Antibody recognition of a colicin D immunity protein domain

The antibody Fv examined here covers a mostly helical surface on a colicin D immunity protein domain-containing protein from Pseudomonadota. Segments from near both ends of the target chain form this surface, mixing aliphatic side chains with polar and charged ones. All structures and effects described are computed predictions, with no experimental test behind them.

Target sequence: MSSIEWLEPYILLVTQFVVGEVTAGQFEASYMDMFKNESREIPDDIYDVLNDLFSDVDAYCGDPDLRGDEDLDELTLLSRAKEALRKLT

Starting design: VH: EVQLVQSGAEVKKPGESLKISCKGSGYTFIFAAIGWVRQMPGKGLEWMGLIIPILSKTEYSPSFQGQVTISADKSITTAYLQWSSLKASDTAMYYCAREGGALNPDLDSWGQGTLVTVSS VL: DIVMTQTPLSSPVTLGQPASISCRSSQSLVDGDGYTQLSWLQQRPGQPPRLLIYEVSNRASGVPDRFSGSGAGTDFTLKISRVEAEDVGVYYCMQSLQRPSTFGGGTKVEIK

Here is the predicted structure of the unmutated complex.
């Protein structure tokens, strides 16, 4: 299995969020599930990008009434997703 | 290195169909979009639309919506531009170009062009 | 659609002398991340366009340093410090902030 085959699902999901095909909530749920179940050996530089995005997704809170000082809103999460996509492609 | 190789020149009559191709190599095809640009004889450049292969999603300039179909076949790293019924006014040079990723600029690599001539 | 206006239409230049091309957009080209989505393309006679400059002032790979870009907001300039014979062609500014991407009308650089 080539290295690109395992990366494709991440690129697909992040792209879907960036272009608005999935909501921030859908992106959060799918990304958390995908990364938590990741068991393959990933090169360190790529892993760092995926892990940084995981931290951003984990900090996302869509409810402004529940959002704390360390949480991200949808617009910030979108900016972080774009940054991750830039680093991965 | 990134290469975009287009199909050869076409001479057609009005009403005929046509599908031209753009094969990408030297990069991961599904990680970047492919755009199409028209240049009418002696004129400037016009952005026609693009395809995002990983999403199988197209976007068209309003001027070209409904006039052409953009598609791709990921298995052979090839994008297509097609007409169901050509007009004389479709006579032009057609370029494909790679839309950049997040760190790469848009239209950073260009095909050699496909000349389409439509005449009675 | 964002309108891109280039001047001049034609720029005859003596070899070794500078050329300057102006481009104006109908609205700001700054995106939500602070990048200005303005590029310059070169089209030599009989050839496809080639990316010269992106994000206002960054030279694309293989582009000689005699090409420089500048500007902000809606007003942009491409300069060739010393024109060489190989620089003959048509130059286009292009915005990629909004789709459809749009181009200036082009400036023909030629040796007089």
């Amino acid at each position: 299995m080539s290295s690109i085959e395992w990366l494709e699902p991440y690129i697909l999901l992040v792209t879907q969020f960036v272009v608005g095909e999935v909501t921030a909530g859908q992106f959060e749920a799918s990304y958390m599930d995908m990364f938590k179940n990741e068991s393959r050996e990933i090169p360190d530089d790529i892993y760092d990008v995926l892990n940084d995005l995981f931290s951003d997704v984990d900090a996302y809170c869509g409810d402004p009434d529940l959002r704390g000082d360390e949480d991200l809103d949808e617009l910030t999460l979108l900016s972080r997703a774009k940054e991750a996509l830039r680093k991965l492609t | 290195e990134v290469q975009l190789v287009q199909s050869g020149a076409e001479v057609k009559k009005p009403g005929e169909s046509l599908k031209i191709s753009c094969k990408g190599s030297g990069y991961t095809f599904i990680f970047a979009a492919i755009g199409w640009v028209r240049q009418m004889p002696g004129k400037g450049l016009e952005w026609m639309g693009l395809i995002i292969p990983i999403l199988s999603k197209t976007e068209y300039s309003p001027s070209f919506q409904g006039q052409v179909t953009i598609s791709a076949d990921k298995s052979i790293t090839t994008a297509y531009l097609q007409w169901s019924s050509l007009k004389a006014s479709d006579t032009a040079m057609y370029y494909c170009a790679r839309e950049g990723g997040a760190l790469n600029p848009d239209l950073d690599s260009w095909g050699q062009g496909t000349l389409v001539t439509v005449s009675s | 659609d964002i309108v891109m206006t280039q001047t001049p239409l034609s720029s005859p230049v003596t070899l070794g002398q500078p050329a300057s091309i102006s481009c104006r957009s109908s609205q700001s080209l700054v995106d939500g991340d602070g990048y200005t989505q303005l590029s310059w393309l070169q089209q030599r006679p009989g050839q496809p366009p080639r990316l010269l400059i992106y994000e206002v002032s960054n030279r694309a790979s293989g582009v000689p340093d005699r090409f420089s870009g500048s500007g902000a907001g809606t007003d942009f300039t491409l300069k060739i410090s010393r024109v060489e014979a190989e620089d003959v062609g048509v130059y286009y500014c292009m915005q990629s902030l909004q789709r459809p991407s749009t181009f200036g009308g082009g400036t023909k650089v030629e040796i007089k």

Binder residues are marked HC (heavy chain) or LC (light chain), and unmarked residues belong to the target. Numbering is sequential along each chain and follows no antibody scheme.

At the start, HC I30 rests against E8, and HC F31 against L7, I11 and T89. HC I54 covers I11 and L12, HC L55 covers T15 and V19, and HC K57 forms a salt bridge with E21. HC L103 lies along R86, while LC D33 hydrogen-bonds to S79. Each mutant is made from the best design so far, and its mutations are carried forward only where stated.

The mutant HC F31->Y/HC I54->S is predicted to be strongly deleterious. It has no reliable modelled placement, so its contacts are unknown. Both original side chains meet I11, and making them more polar may weaken a shared hydrophobic patch, although their effects cannot be separated here.

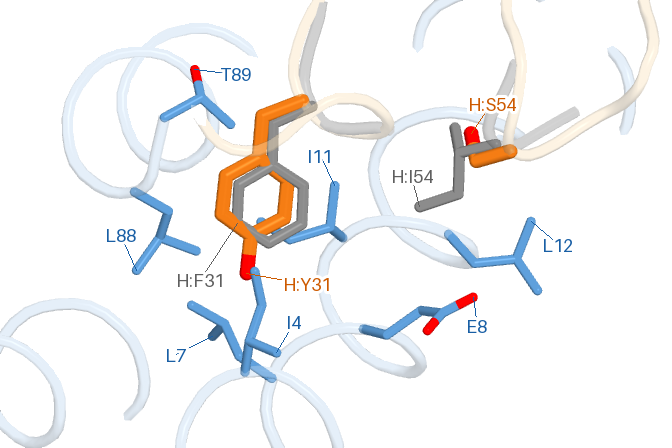
HC F31->Y/HC I54->S laid onto the earlier pose near L7, I11 and L12, with old side chains gray, new ones orange and target residues blue. Each close-up shows one of several predicted models, with close polar atoms joined by dashes; the text goes by what most predictions agree on, which may be fewer bonds.

With HC L103->V/LC G32->V, the modelled interface improves. The shorter HC V103 trades R86 for K82 and L85, while LC V32 grazes K82 where glycine had no steady contact. Valine may fit better beside the nonpolar L85, but either mutation could be responsible. Both are carried forward.

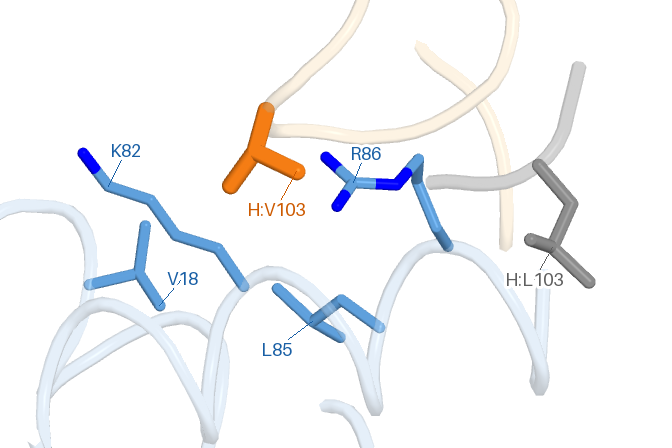
HC L103->V near K82, L85 and R86, with the old binder laid onto the new pose.

HC L55->S/HC G101->S is predicted to impair binding severely, and no dependable complex emerges. HC L55 had covered T15, Q16 and V19, a span that serine is probably too short to match. A side chain on HC G101, which skims T89, might also strain its loop.

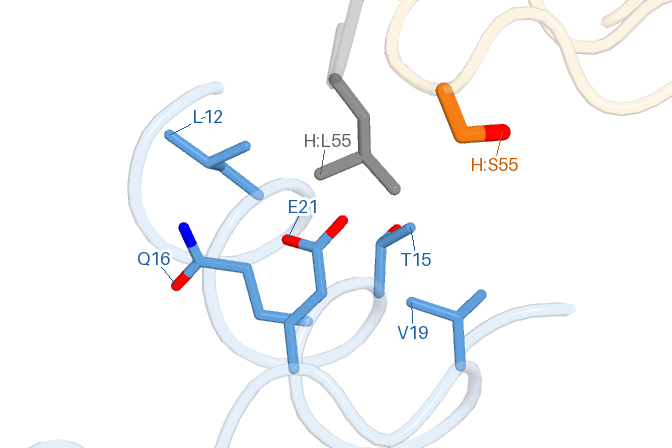
HC L55->S beside T15, Q16 and V19.

The modelled interface deteriorates sharply with HC F31->L/HC L55->D, leaving the antibody's position uncertain. The first mutation removes an aromatic ring from I4, L7, I11 and T89. The second puts a charge where leucine met V19, and burying a carboxylate there would probably be costly.

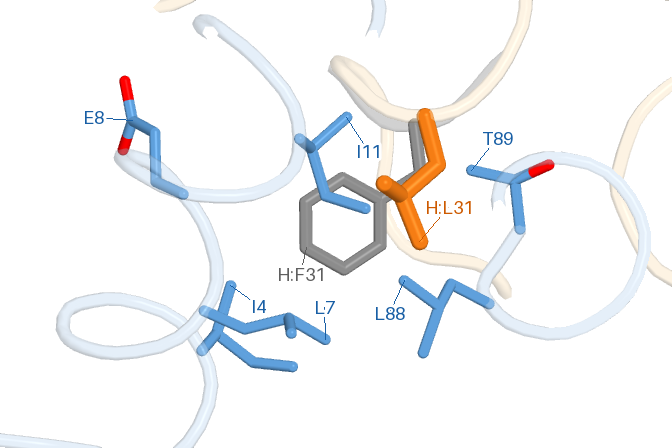
HC F31->L laid onto the earlier pose near I4, L7, I11 and T89.

HC I54->Y/HC A102->S is predicted to be highly deleterious. Beforehand, HC I54 sits against I11 and L12, and HC A102 just reaches L85. Tyrosine may be too bulky for the isoleucine's place, though the mutant yields no trustworthy structure to show this.

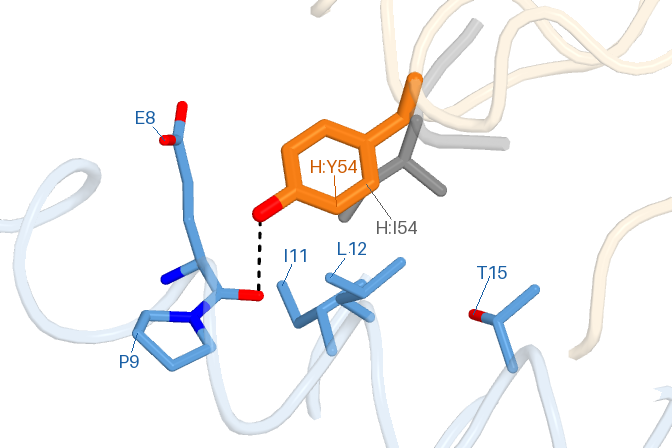
HC I54->Y beside I11, L12 and T15.

HC F31->Y/HC E99->M/LC D31->E is predicted to improve binding. HC Y31 keeps the ring contacts with L7, I11 and T89 and hydrogen-bonds to the backbone of I4 and E8. The longer LC E31 gains a hydrogen bond to S79 and a salt bridge with K82, whereas HC position 99 has no steady contact before or after. The pose also shifts, letting the HC G101 backbone bond to T89 and LC V32 meet L75 and T76. All three mutations are kept. That tyrosine is tolerated here suggests HC I54->S was the greater liability in the first mutant.

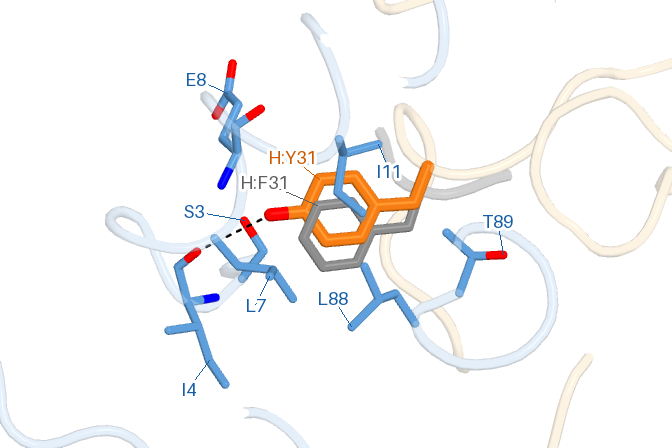
HC F31->Y among I4, L7, E8, I11 and T89.

For HC D106->N/LC E55->D, the predicted effect is neutral. HC N106 loses the salt bridge to R86, while LC D55 forms one where glutamate made only glancing contact. One charge pair plausibly compensates for the other. Neither mutation is kept.

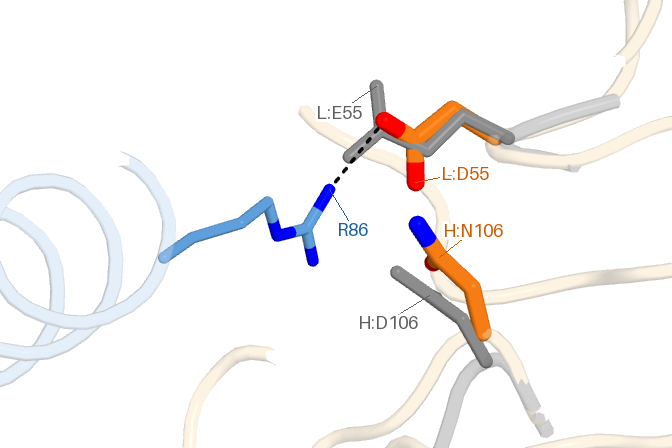
LC E55->D and HC D106->N around R86.

HC I54->F/HC K57->D is predicted to impair binding greatly, with no well-defined complex. A rigid ring may crowd I11 and L12. The charge reversal also replaces the salt-bridge partner of E21 with a group likely to repel it.

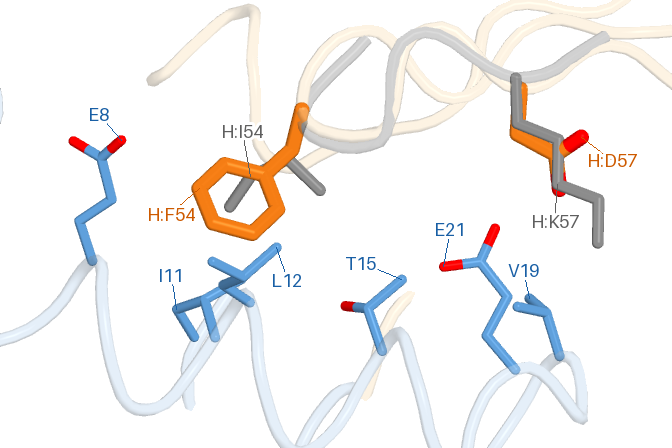
HC I54->F/HC K57->D laid onto the earlier pose near I11, L12 and E21.

With HC Y31->K/HC V103->M, the modelled interface deteriorates greatly and the binding mode is unresolved. Lysine is probably a poor substitute for a ring lying against L7 and I11. HC V103, which in the shifted pose meets V18 and V19, also gives way to a longer side chain that may not fit.

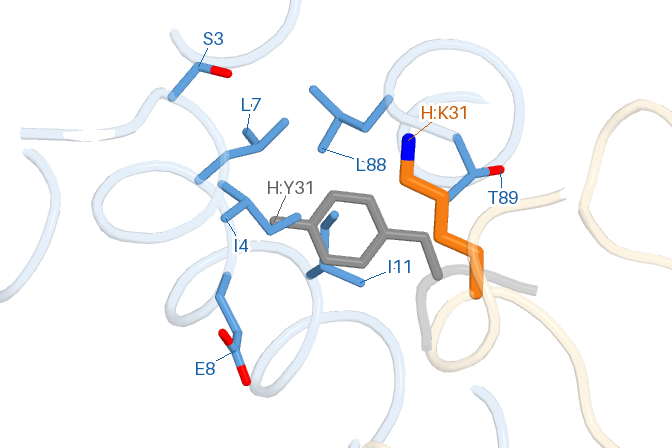
HC Y31->K near I4, L7, E8 and I11.

HC L55->N/HC V103->W/HC D106->Y is predicted to be strongly deleterious. It puts a polar amide by T15 and V19, adds a large ring by V18 and V19, and removes a salt bridge to R86. Without a credible structure, the loss cannot be assigned to any one change.

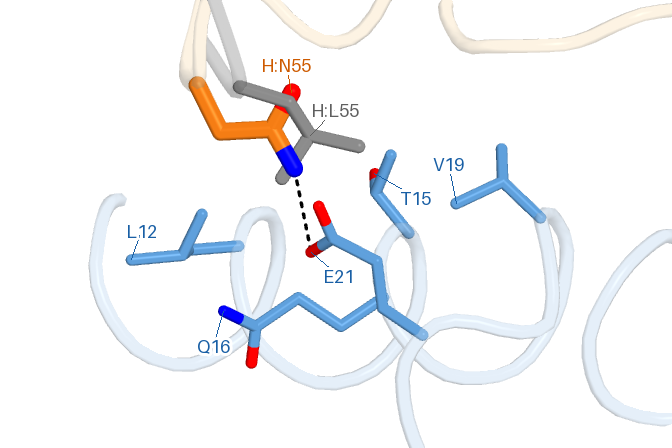
HC L55->N beside T15, Q16 and V19.

HC Y31->F/HC A102->L is predicted to be beneficial. HC F31 gives up the backbone hydrogen bonds but nestles against I4, L7, I11 and T89, and HC L102 reaches T15 where alanine met L85. Elsewhere, HC I30 gains I4, HC V103 gains K82 and LC Y35 gains R86, while the HC G101 hydrogen bond and the close LC V32 contacts lapse. Added packing appears to outweigh these losses. Both mutations are carried forward.

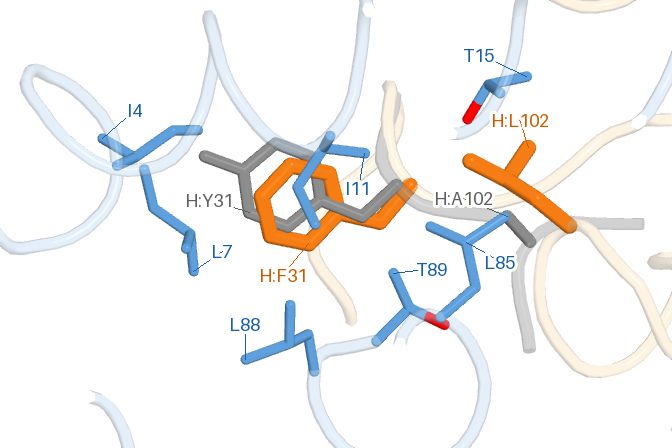
HC Y31->F/HC A102->L with L7, I11, T15, L85 and T89.

The mutant HC I54->S/HC N104->L is predicted to impair binding severely. HC S54 loses I11 and only brushes L12 and T15, and its neighbour HC L55 loses V19. HC L104 lies more closely against R86 than asparagine did, which apparently cannot offset the loosened hydrophobic patch.

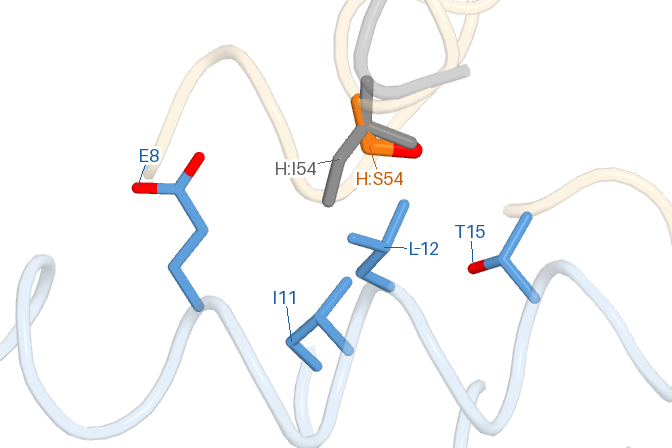
HC I54->S beside I11, L12 and T15.

With HC I30->S/HC I54->Y, the predicted effect is highly deleterious, and the antibody cannot be placed reliably. Serine offers less surface to I4 and E8 than HC I30 did, while tyrosine may again crowd I11 and L12.

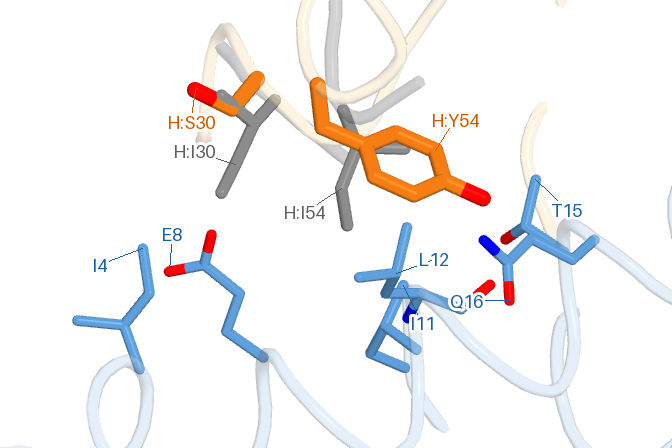
HC I30->S/HC I54->Y laid onto the earlier pose near I4, E8, I11 and L12.

HC I54->Y/LC D33->N makes the modelled interface deteriorate sharply, with no settled geometry. Neutralizing LC D33, which lies against S79, may contribute. However, every mutant with a ring at HC position 54 fares badly whatever accompanies it, which points to a poor fit at I11 and L12.

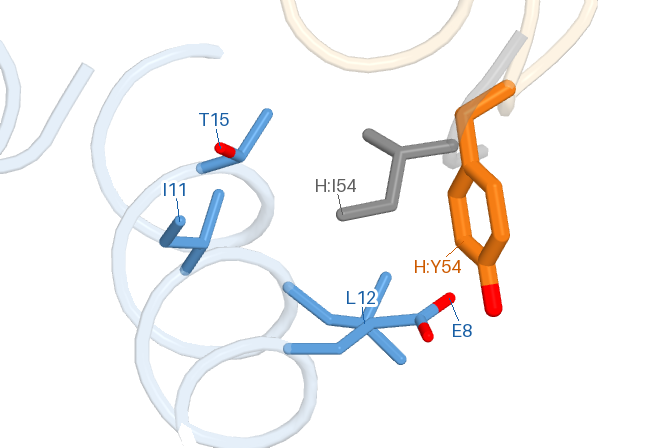
HC I54->Y near E8, I11, L12 and T15.

HC L55->Y/LC V32->L is predicted to be deleterious. HC Y55 keeps Q16 but exchanges T15 and V19 for L12 and E21, and HC I30 loses I4. LC L32 makes fuller contact with L75, seemingly too little to repay the loss of the leucine's fit at T15 and V19.

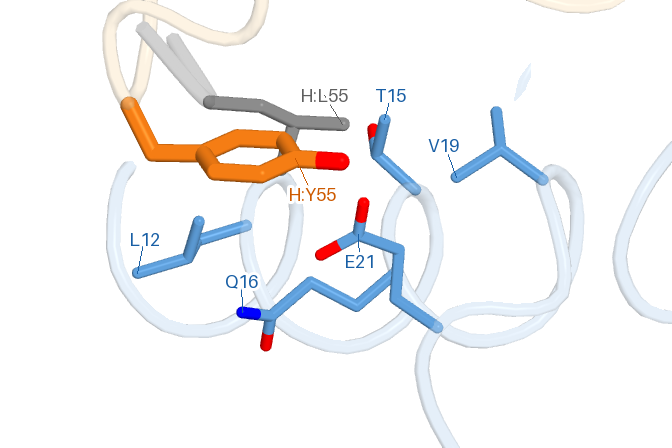
HC L55->Y among L12, T15, Q16, V19 and E21.

With HC D106->Y/LC E31->D, the modelled interface improves. HC position 106 now has no steady contact as either residue. LC D31 loses the salt bridge with K82, HC V103 loses V18, and LC D33 gains a hydrogen bond to S79. These contacts do not readily explain the gain. Both mutations are kept.

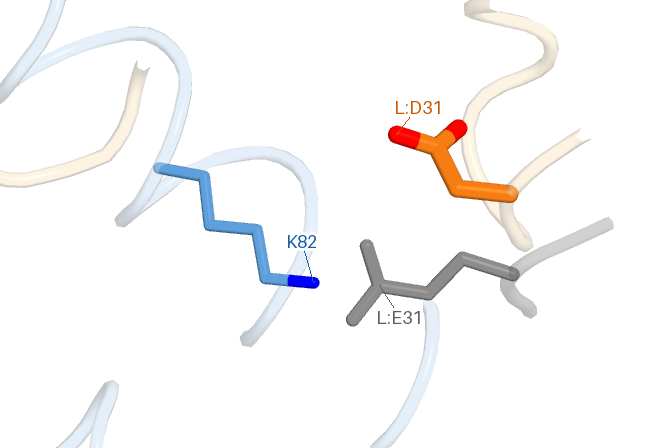
LC E31->D beside K82.

HC G101->W/HC L102->T/HC N104->E is predicted to impair binding greatly. HC W101 reaches L85, and HC E104 replaces a hydrogen bond to R86 with a salt bridge. Yet HC T102 loses the leucine's hold on T15 and L85, while HC L55, HC V103 and LC Y35 lose V19, L85 and R86, respectively. The new contacts seem to come at the expense of the surrounding fit.

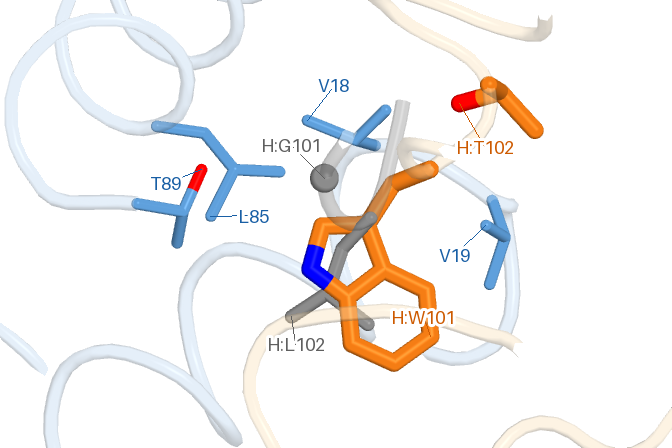
HC G101->W/HC L102->T near V18, V19, L85 and T89, with the old binder laid onto the new pose.

HC I30->V/HC F31->I is predicted to be strongly deleterious. HC V30 keeps E8 but loses I4, HC I31 keeps I11 and T89 but loses L7, and HC L102 parts from L85. Both replacements are hydrophobic, so reach and shape appear to matter as well.

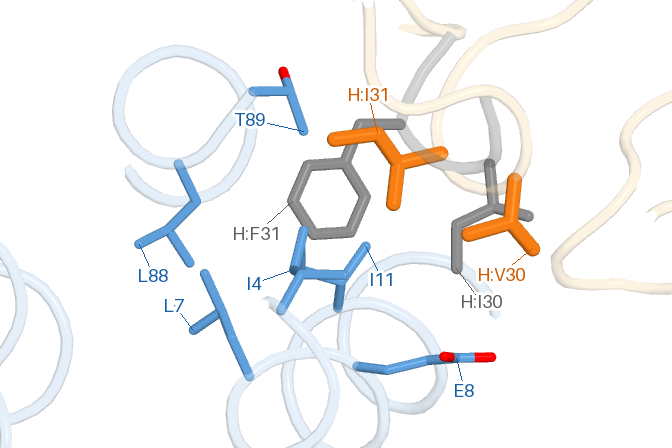
HC I30->V/HC F31->I near I4, L7, E8, I11 and T89.

The best design overall differs from the start by HC E99->M/HC A102->L/HC L103->V/HC D106->Y/LC G32->V. It is predicted to be far better than the starting design, and its interface is modelled with confidence.

Final design: VH: EVQLVQSGAEVKKPGESLKISCKGSGYTFIFAAIGWVRQMPGKGLEWMGLIIPILSKTEYSPSFQGQVTISADKSITTAYLQWSSLKASDTAMYYCARMGGLVNPYLDSWGQGTLVTVSS VL: DIVMTQTPLSSPVTLGQPASISCRSSQSLVDVDGYTQLSWLQQRPGQPPRLLIYEVSNRASGVPDRFSGSGAGTDFTLKISRVEAEDVGVYYCMQSLQRPSTFGGGTKVEIK

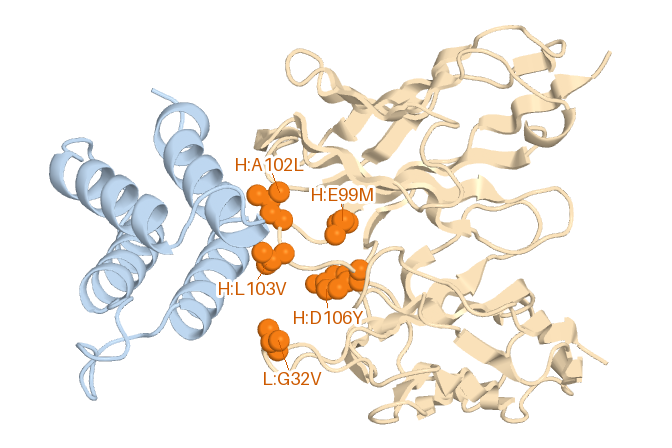
The whole final complex, with the target pale blue, the binder pale orange and side chains that differ from the start as orange spheres.

Against this target, the predictions favor closely fitted hydrophobic side chains on the heavy-chain loops. HC I30 covers I4 and E8, and an aromatic ring at HC position 31, phenylalanine or tyrosine, lies against L7, I11 and T89. HC I54 and HC L55 supply branched aliphatic groups for the stretch from I11 to V19, while HC L102 and HC V103 together span T15, K82, L85 and R86. Polar partners complete the site: LC D33 hydrogen-bonds to S79 and pairs with K82 and R86, HC N104 hydrogen-bonds to R86, and LC Y35 rests against the same arginine.

Because the mutations come in combinations, the preferences of single positions remain inferences. The predictions argue against serine or aromatic residues at HC position 54, polar or aromatic replacements for HC L55, loss of the ring at HC position 31 and smaller residues at HC position 30. They favor preserving this nonpolar fit over adding a hydrogen bond or salt bridge at its expense.